# A nanobody against a Lactobacillaceae acyltransferase

The nanobody covers a surface of short strands and loops on this acyltransferase, where a tryptophan and several isoleucines lie among polar and charged side chains. All structures and outcomes here are predictions from a structural model, plausible but untested by experiment.

Target sequence: MNISKFLSMNNIIKSKLKIIFFKIIYHHQLFGAKSIRFRKRFNIQIGKYGRVYIGNRVFFNNDVSVNALECISIGDDVIIGENVKIYDHNHVFGGDSQVVEKHKFKTSPIKIGDNVWIGSNVTILKGVTIGDRSIISAGSVINKDVSSDVIYQQKRISNETVITYYD

Starting nanobody: DVQLVESGGGLVQAGGSLGLSCAASGTISSVIAMGWYRQAPGKQREMVATSRFFGITLYADSAKGRFTISRDNAKNTVYLQMNSLKPEDTAVYYCNYLVSADFEYPGEYWGQGTQVTVSS

The two are predicted to dock like this:
Amino acid sequence: MNISKFLSMNNIIKSKLKIIFFKIIYHHQLFGAKSIRFRKRFNIQIGKYGRVYIGNRVFFNNDVSVNALECISIGDDVIIGENVKIYDHNHVFGGDSQVVEKHKFKTSPIKIGDNVWIGSNVTILKGVTIGDRSIISAGSVINKDVSSDVIYQQKRISNETVITYYD
Amino acid sequence: DVQLVESGGGLVQAGGSLGLSCAASGTISSVIAMGWYRQAPGKQREMVATSRFFGITLYADSAKGRFTISRDNAKNTVYLQMNSLKPEDTAVYYCNYLVSADFEYPGEYWGQGTQVTVSS
Repeated sequence: MNISKFLSMNNIIKSKLKIIFFKIIYHHQLFGAKSIRFRKRFNIQIGKYGRVYIGNRVFFNNDVSVNALECISIGDDVIIGENVKIYDHNHVFGGDSQVVEKHKFKTSPIKIGDNVWIGSNVTILKGVTIGDRSIISAGSVINKDVSSDVIYQQKRISNETVITYYD
Repeated sequence: DVQLVESGGGLVQAGGSLGLSCAASGTISSVIAMGWYRQAPGKQREMVATSRFFGITLYADSAKGRFTISRDNAKNTVYLQMNSLKPEDTAVYYCNYLVSADFEYPGEYWGQGTQVTVSS
């Protein structure tokens, strides 16, 4: 066995142990996930009332995190790139408080369809539906629904403001 | 960069068959999809068949049951077997590769096209 094959086999064993660990910890909250594969530092965090559904043949690259307080569902045949972050919630901000309230979140469910390709460094925010067979360009921040059968790209506009230095 | 070379076009009688192939060369990252589009004179380019990751295939209604897309990932080659050809299949056929990039938008590459002519 060469070093490359040994490292690959060790990663497979760690992945199986990690998914068993998640299924034990999140009993009744993590559903499916029968044929998922993931690389290093994949994490699932499910709050007390959260649920996560993962279909078949889903791949999570390095540093992907799935963070559910309400519901995140992922369909079949999905590829998720490196450093993708999925949050179905955000801290409650505003009202009478001048600071973010540490114990309160707004939640809205996320649905990712079938045969979706999510590029690296994508952030998926609460309440979005990503349609089947869509492709999410790397570096996108998804805060609205994405249609099926599209390539979703975000154009960026840059501004410059001169720094004021104080004497 | 990726370069695409189509082959297999030509003249065929109605009811006949043609096989198209498209080989990709150059530096190729993860392939999201390989597919075939066509453009007849005076018409917009339209999808004919697409082979996506995980072996998911899509066909235009006009192609279903007559055309078969296949791919050889080791050779970075996509094939289109066209049977029961009709004069309305006459068009320039283009192969298309859609590839992922870690820090850029997905790359879309097109071949130069190959003429398919179906005589009555």

Numbering runs sequentially along each chain, without an antibody scheme. The binder's CDR1 meets target W117, its CDR2 covers the region around target I79, N115 and R133, and its CDR3 reaches target I135, I151 and Q153. Every substitution is in the binder, and each design is compared with the working design, the best so far.

## L98→I

What does moving a side-chain branch in CDR3 do? Predicted binding is improved. Like the leucine, I98 rests against target I135 and I151, and binder P106 now reaches I135 too. The new shape may fit this nonpolar patch more closely. This becomes the working design.

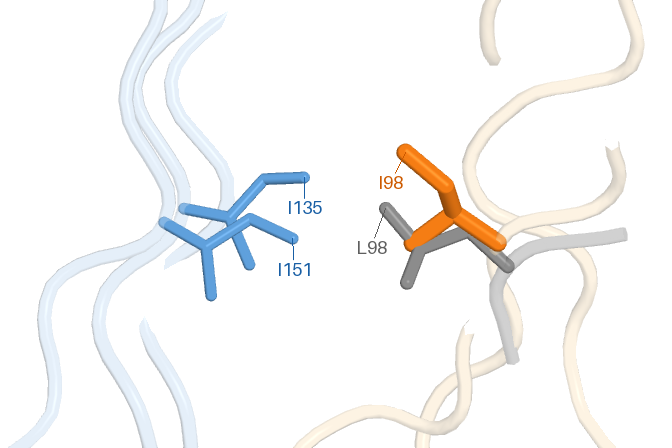
L98→I beside target I135 and I151, with the old side chain gray, the new one orange and target residues blue. The close-ups each come from a single predicted structure, whose polar contacts are dashed; the text follows the consensus of the predictions, so the two can differ.

## I32→Y, F53→H, F54→R, I98→L

Can all three loops change together? Predicted binding is greatly reduced, and the model cannot place the binder reliably. Binder F53 and F54 had covered target V78 and I79, so more polar replacements may suit that surface poorly, though no substitution is isolated.

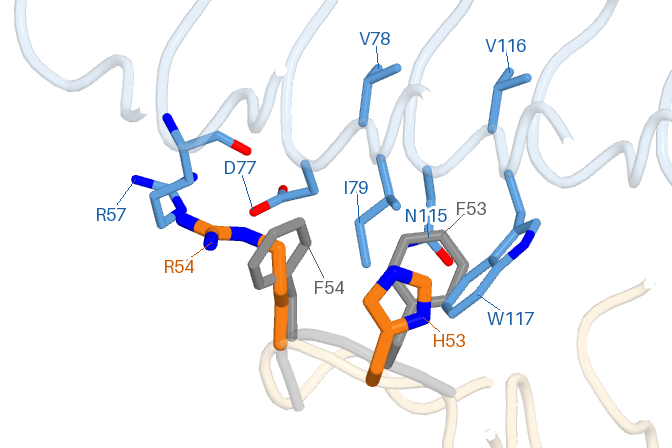
F53→H and F54→R laid onto the earlier pose, near target D77, I79, N115 and W117.

## F103→S

How does a small hydroxyl compare with a ring in CDR3? It reduces predicted binding. The phenylalanine only grazed target N121 and A138, and serine grazes just A138. Binder E104 gains a salt bridge to target R156, but binder Y105 loses its hydrogen bond to the target Q154 backbone, suggesting that the loop shifts.

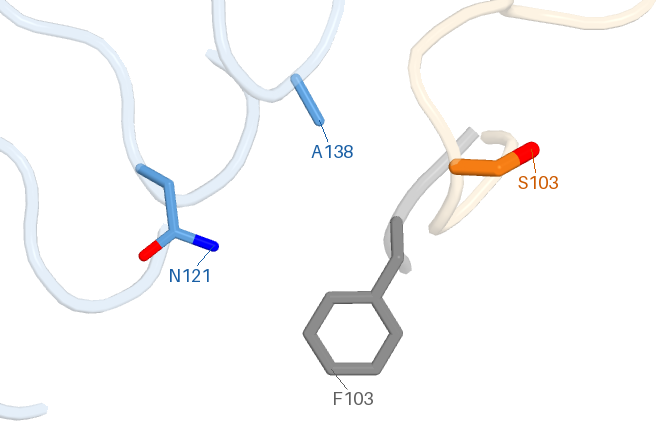
F103→S near target N121 and A138.

## L58→Y, I98→R, E104→D

What follows from a ring in CDR2, with an arginine and a shorter acid in CDR3? Predicted binding is sharply reduced, with no dependable placement of the binder. A charge between target I135 and I151, where I98 sat, is a plausible but unproven cause.

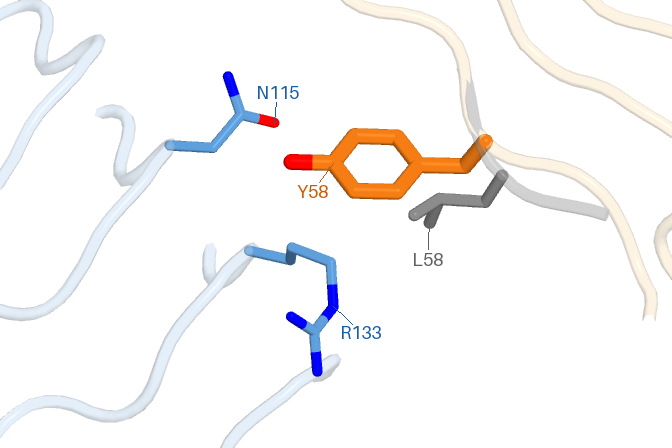
L58→Y near target N115 and R133.

## I98→L, Y105→F, P106→I, E108→L

Does a more hydrophobic CDR3 help? The predicted result is much reduced binding. Binder Y105 had lain along target S137, Q153 and Q154, whereas F105 finds no lasting contact. I106 keeps target I135 and S137 but loses I151. L98 keeps its partners, and position 108 remains unengaged.

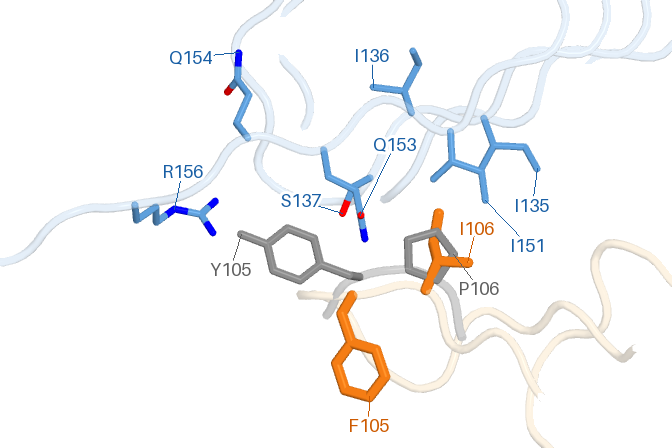
P106→I and Y105→F near target I135, S137, I151, Q153 and Q154.

## L58→Y

What does this CDR2 tyrosine do alone? Predicted binding is essentially unchanged. It leans against target R133 as the leucine did, while binder F54 loses target R57. This substitution alone therefore does not explain the previous large loss alongside I98→R and E104→D. The working design keeps L58.

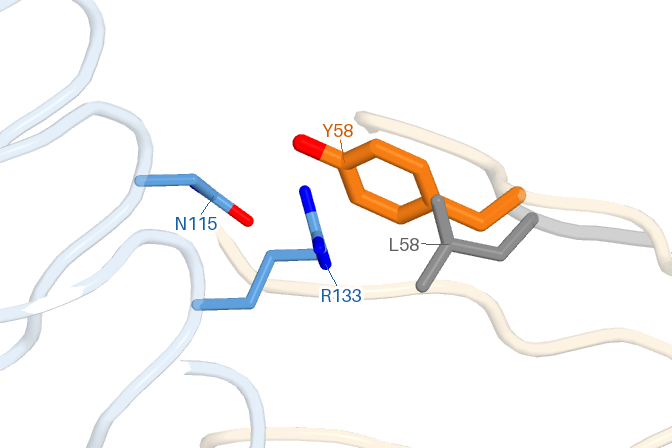
L58→Y beside target N115 and R133.

## Y105→F

How much can a hydroxyl matter? Removing it greatly reduces predicted binding. The hydrogen bond to the target Q154 backbone disappears, and the ring leaves target S137 and Q154 to lie against Q153 and K155. The hydroxyl probably helps seat the ring on this partly polar surface.

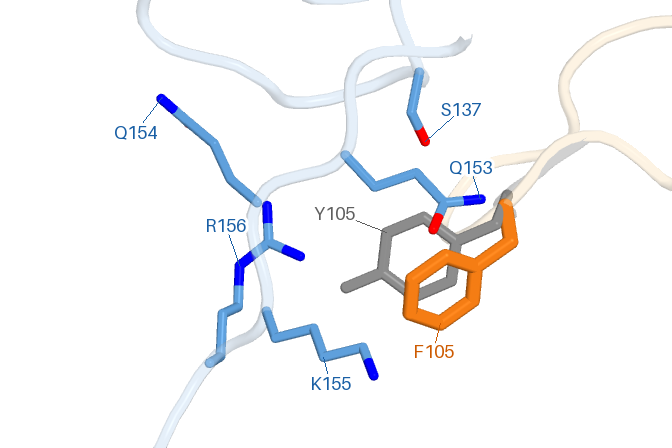
Y105→F near target S137, Q153, Q154 and K155.

## E108→L

Is the acid near the end of CDR3 needed? Without it, predicted binding stays about the same. Neither side chain holds a steady contact here, which may explain the indifference, although binder F103 moves against target N121. E108 stays.

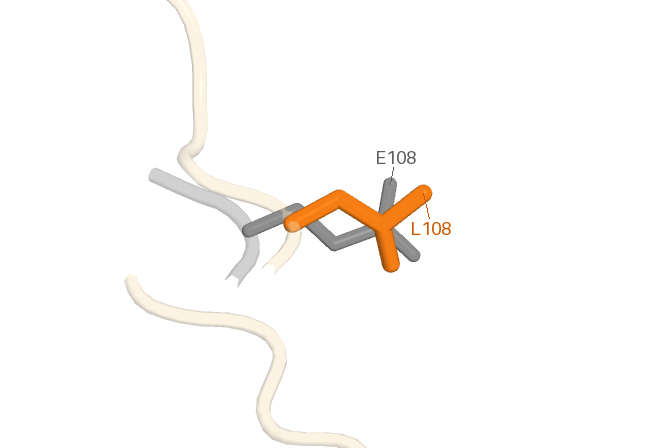
E108→L, with no target residue close enough to draw.

## I56→V, L58→Y, D102→G, P106→I

What if CDR2 and CDR3 are both reshaped? Predicted binding is improved. V56 keeps target D77 and N115, Y58 adds N115 to its contact with R133, and binder F53 gains target V78. G102 skims target W117, where the aspartate skimmed S120 and A138.

However, I106 gives up the proline's contacts, binder S30 leaves W117, and Y105 loses its bond to Q154, which is evidently dispensable here. Glycine may let the loop settle differently, but the contacts do not clearly explain the gain. All four substitutions enter the working design.

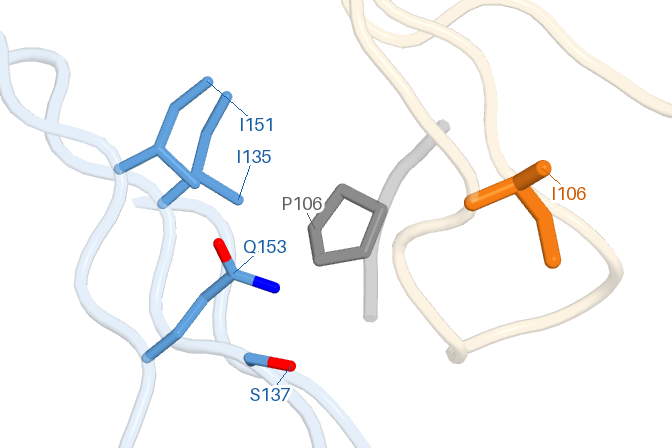
P106→I near target I135, S137, I151 and Q153.

## I32→P, F53→W, S100→T, F103→W

Do larger rings pay off alongside proline and threonine? Predicted binding is about unchanged. W53 trades target V78 for I135 and hydrogen-bonds to the D77 backbone. F103 had come to rest on target F59 and I79, and W103 adds W117, including a bond from its own backbone. T100 keeps W117, but P32 loses I135. Gains and losses may cancel, and nothing is carried forward.

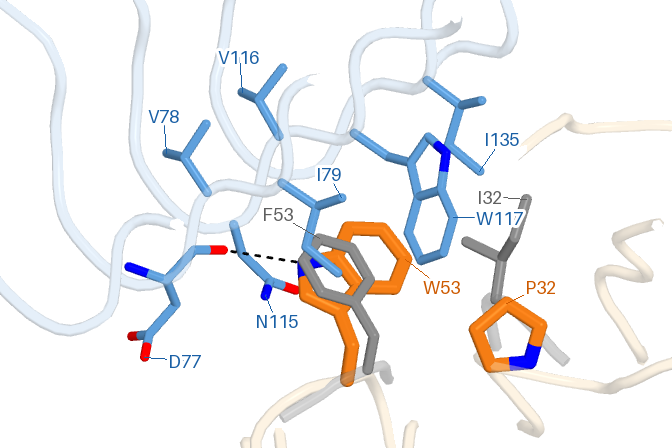
F53→W and I32→P near target D77, I79, W117 and I135.

## V99→L, A101→S, F103→S

How does serine at 103 fare with new neighbors? This design improves predicted binding. S103 leaves the ring's partners, target F59 and I79, to hydrogen-bond with E82 and pair backbone to backbone with S120. Binder Y105 gains target W117.

Positions 99 and 101 make no steady contact before or after, but may shape the loop. Since F103→S alone reduced predicted binding earlier, its value seems to depend on its surroundings. The working design takes all three substitutions.

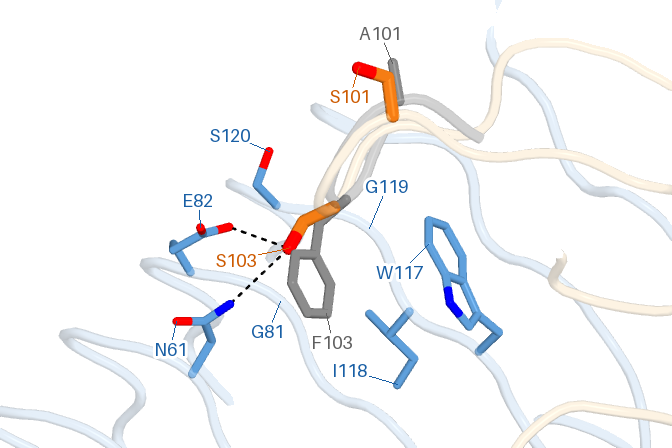
F103→S and A101→S near target E82, W117 and S120.

## V56→H, Y58→N, S103→K

Would these polar side chains serve as well? Predicted binding is heavily reduced. H56 gains a hydrogen bond to target D77, but N58 loses N115 and R133, and K103 loses E82 and S120. Even with an acid in the region, lysine does not take over the serine's role, perhaps because it is too long.

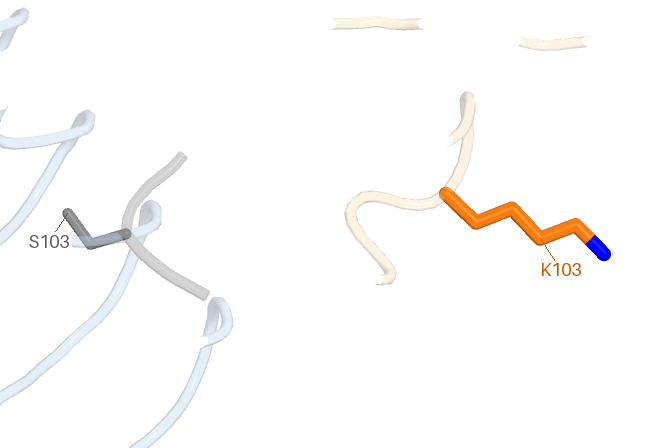
S103→K, with the old binder laid onto the new pose and no target residue close enough to draw.

## Y58→R, S100→A, S103→T, Y105→P

What comes of an arginine in CDR2 and three CDR3 substitutions? Predicted binding is reduced. R58 forms a salt bridge with target D149 but sits near the like charge of R133. A100 keeps target W117, while T103 loses the serine's bonds. P105 only brushes target S137 and Q153, where tyrosine spanned W117, I135, I151 and Q153. Any of these costs could contribute.

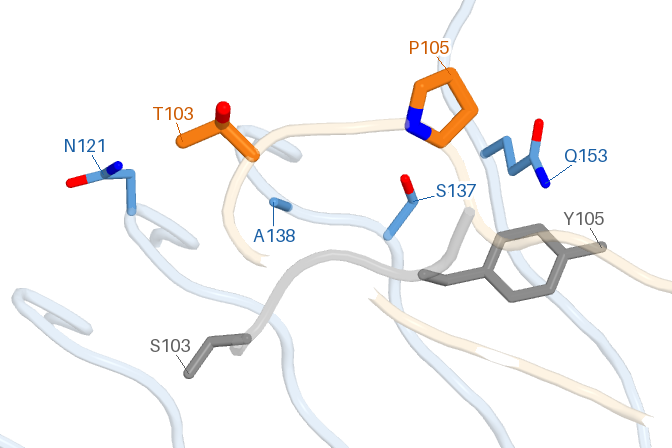
S103→T and Y105→P near target S137, A138 and Q153, with the old binder laid onto the new pose.

## F53→Y

Is an added hydroxyl welcome in CDR2? It leaves predicted binding reduced. Y53 hydrogen-bonds to the backbone of target D77, N115 and V116, but loses nonpolar contact with V78 and V116. Binder R52 also loses its bond to the N115 backbone. The new bonds may not repay the cost of burying a hydroxyl and disturbing a neighbor.

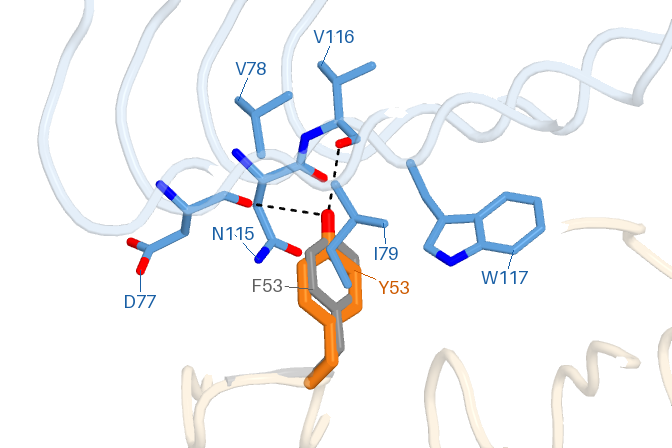
F53→Y among target D77, V78, I79, N115, V116 and W117.

## I32→F, Y58→L, I98→L, Y105→F

Can these nonpolar replacements hold the interface? Here predicted binding is greatly reduced. F32 keeps target W117 and I135, but L58 loses N115, L98 shifts from I135 to I151, and F105 loses W117 and I135. The outcome echoes Y105→F alone, although the other substitutions may share responsibility.

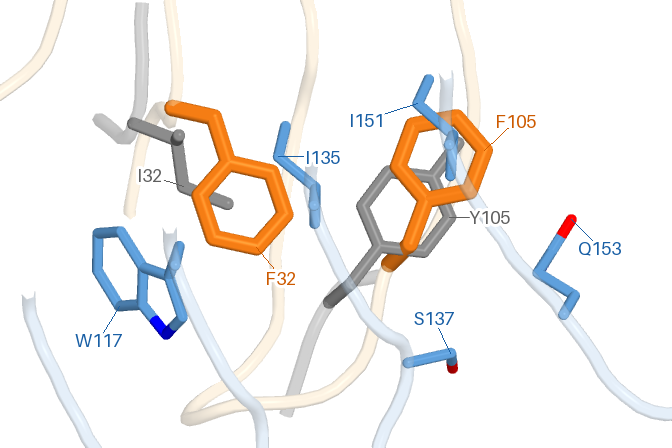
Y105→F and I32→F near target W117, I135, I151 and Q153.

## F53→R, V56→I, Y58→L, S103→F

What happens when an arginine joins three returns to starting residues? Predicted binding is severely reduced, and no trustworthy pose emerges. Arginine probably fits poorly among target V78, I79 and V116, and phenylalanine cannot offer the serine's hydroxyl to E82. The effects cannot be separated.

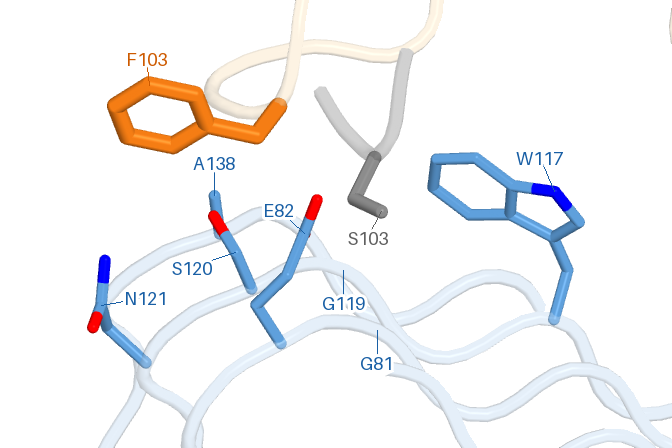
S103→F laid onto the earlier pose, near target E82, W117 and S120.

## F53→L, V56→S, S103→M, E104→W

Does moving bulk from CDR2 to CDR3 work? It brings a large reduction in predicted binding. L53 loses target V78 and V116, and S56 bonds to D77 but leaves N115. M103 keeps the backbone pairing with target S120 and reaches I79, G81, W117 and G119, yet loses E82. W104 settles against target A138. The added contact apparently cannot offset the losses.

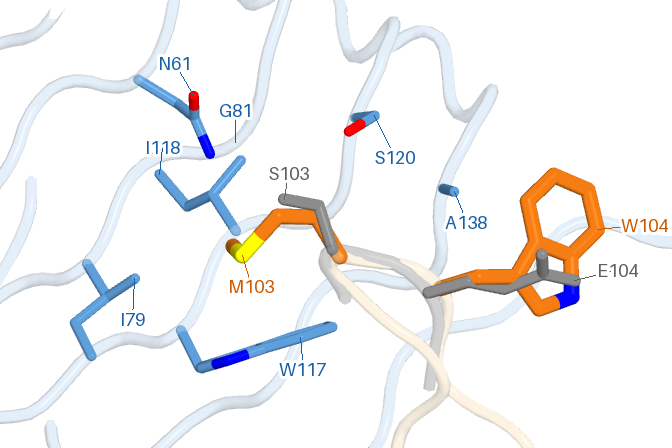
S103→M and E104→W near target I79, W117, S120 and A138.

## Y58→E, S103→R, Y105→I, E108→Y

How do two new charges fare when both tyrosines go and another appears? Predicted binding is strongly reduced. Despite its opposite charge, E58 hardly meets target R133. R103 loses E82 and S120, and I105 has no lasting partner. Y108 simply keeps the contact with target I151 that E108 makes in the working design.

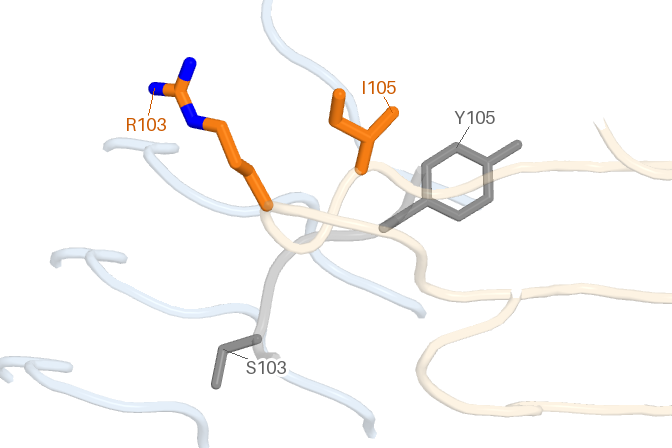
S103→R and Y105→I, with the old binder laid onto the new pose and no target residue close enough to draw.

## What this target wants from a binder

The best design carries I56→V, L58→Y, L98→I, V99→L, A101→S, D102→G, F103→S and P106→I. Its predicted binding is greatly improved over the start, and its interface is modelled with confidence.

Final nanobody: DVQLVESGGGLVQAGGSLGLSCAASGTISSVIAMGWYRQAPGKQREMVATSRFFGVTYYADSAKGRFTISRDNAKNTVYLQMNSLKPEDTAVYYCNYILSSGSEYIGEYWGQGTQVTVSS

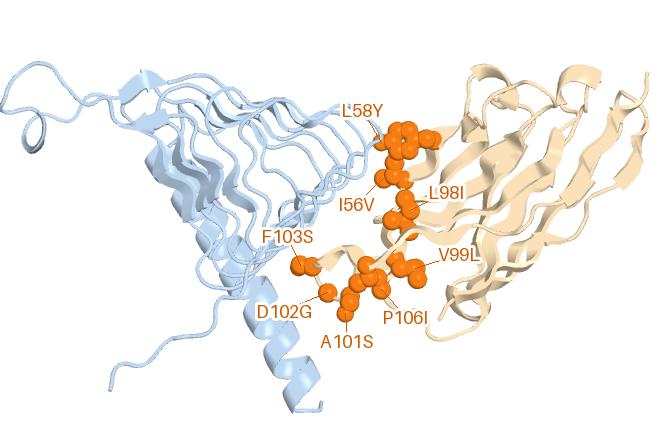
The final complex, with the target pale blue, the binder pale orange and side chains that differ from the start as orange spheres.

In CDR2, the predictions favor phenylalanine at binder position 53, against target V78, I79, V116 and W117, with tryptophan tolerated in one combination. F54 covers the adjoining surface, and R52 hydrogen-bonds to target N115 and the R133 backbone, though it is never varied. V56 and Y58 flank N115, but neither is shown to help alone.

Around target W117 and I135, the predictions favor nonpolar cover from binder I32 and I98, together with Y105, whose hydroxyl matters. In the reshaped CDR3, they favor a small serine at 103 that can bond to target E82 and S120.

They argue against removing the Y105 hydroxyl or adding one to F53. Less certainly, since the evidence comes from combined substitutions, they disfavor charged side chains at 53, 54, 58, 98 and 103. Extra hydrogen bonds do not reliably improve predicted binding when they displace contacts already in place.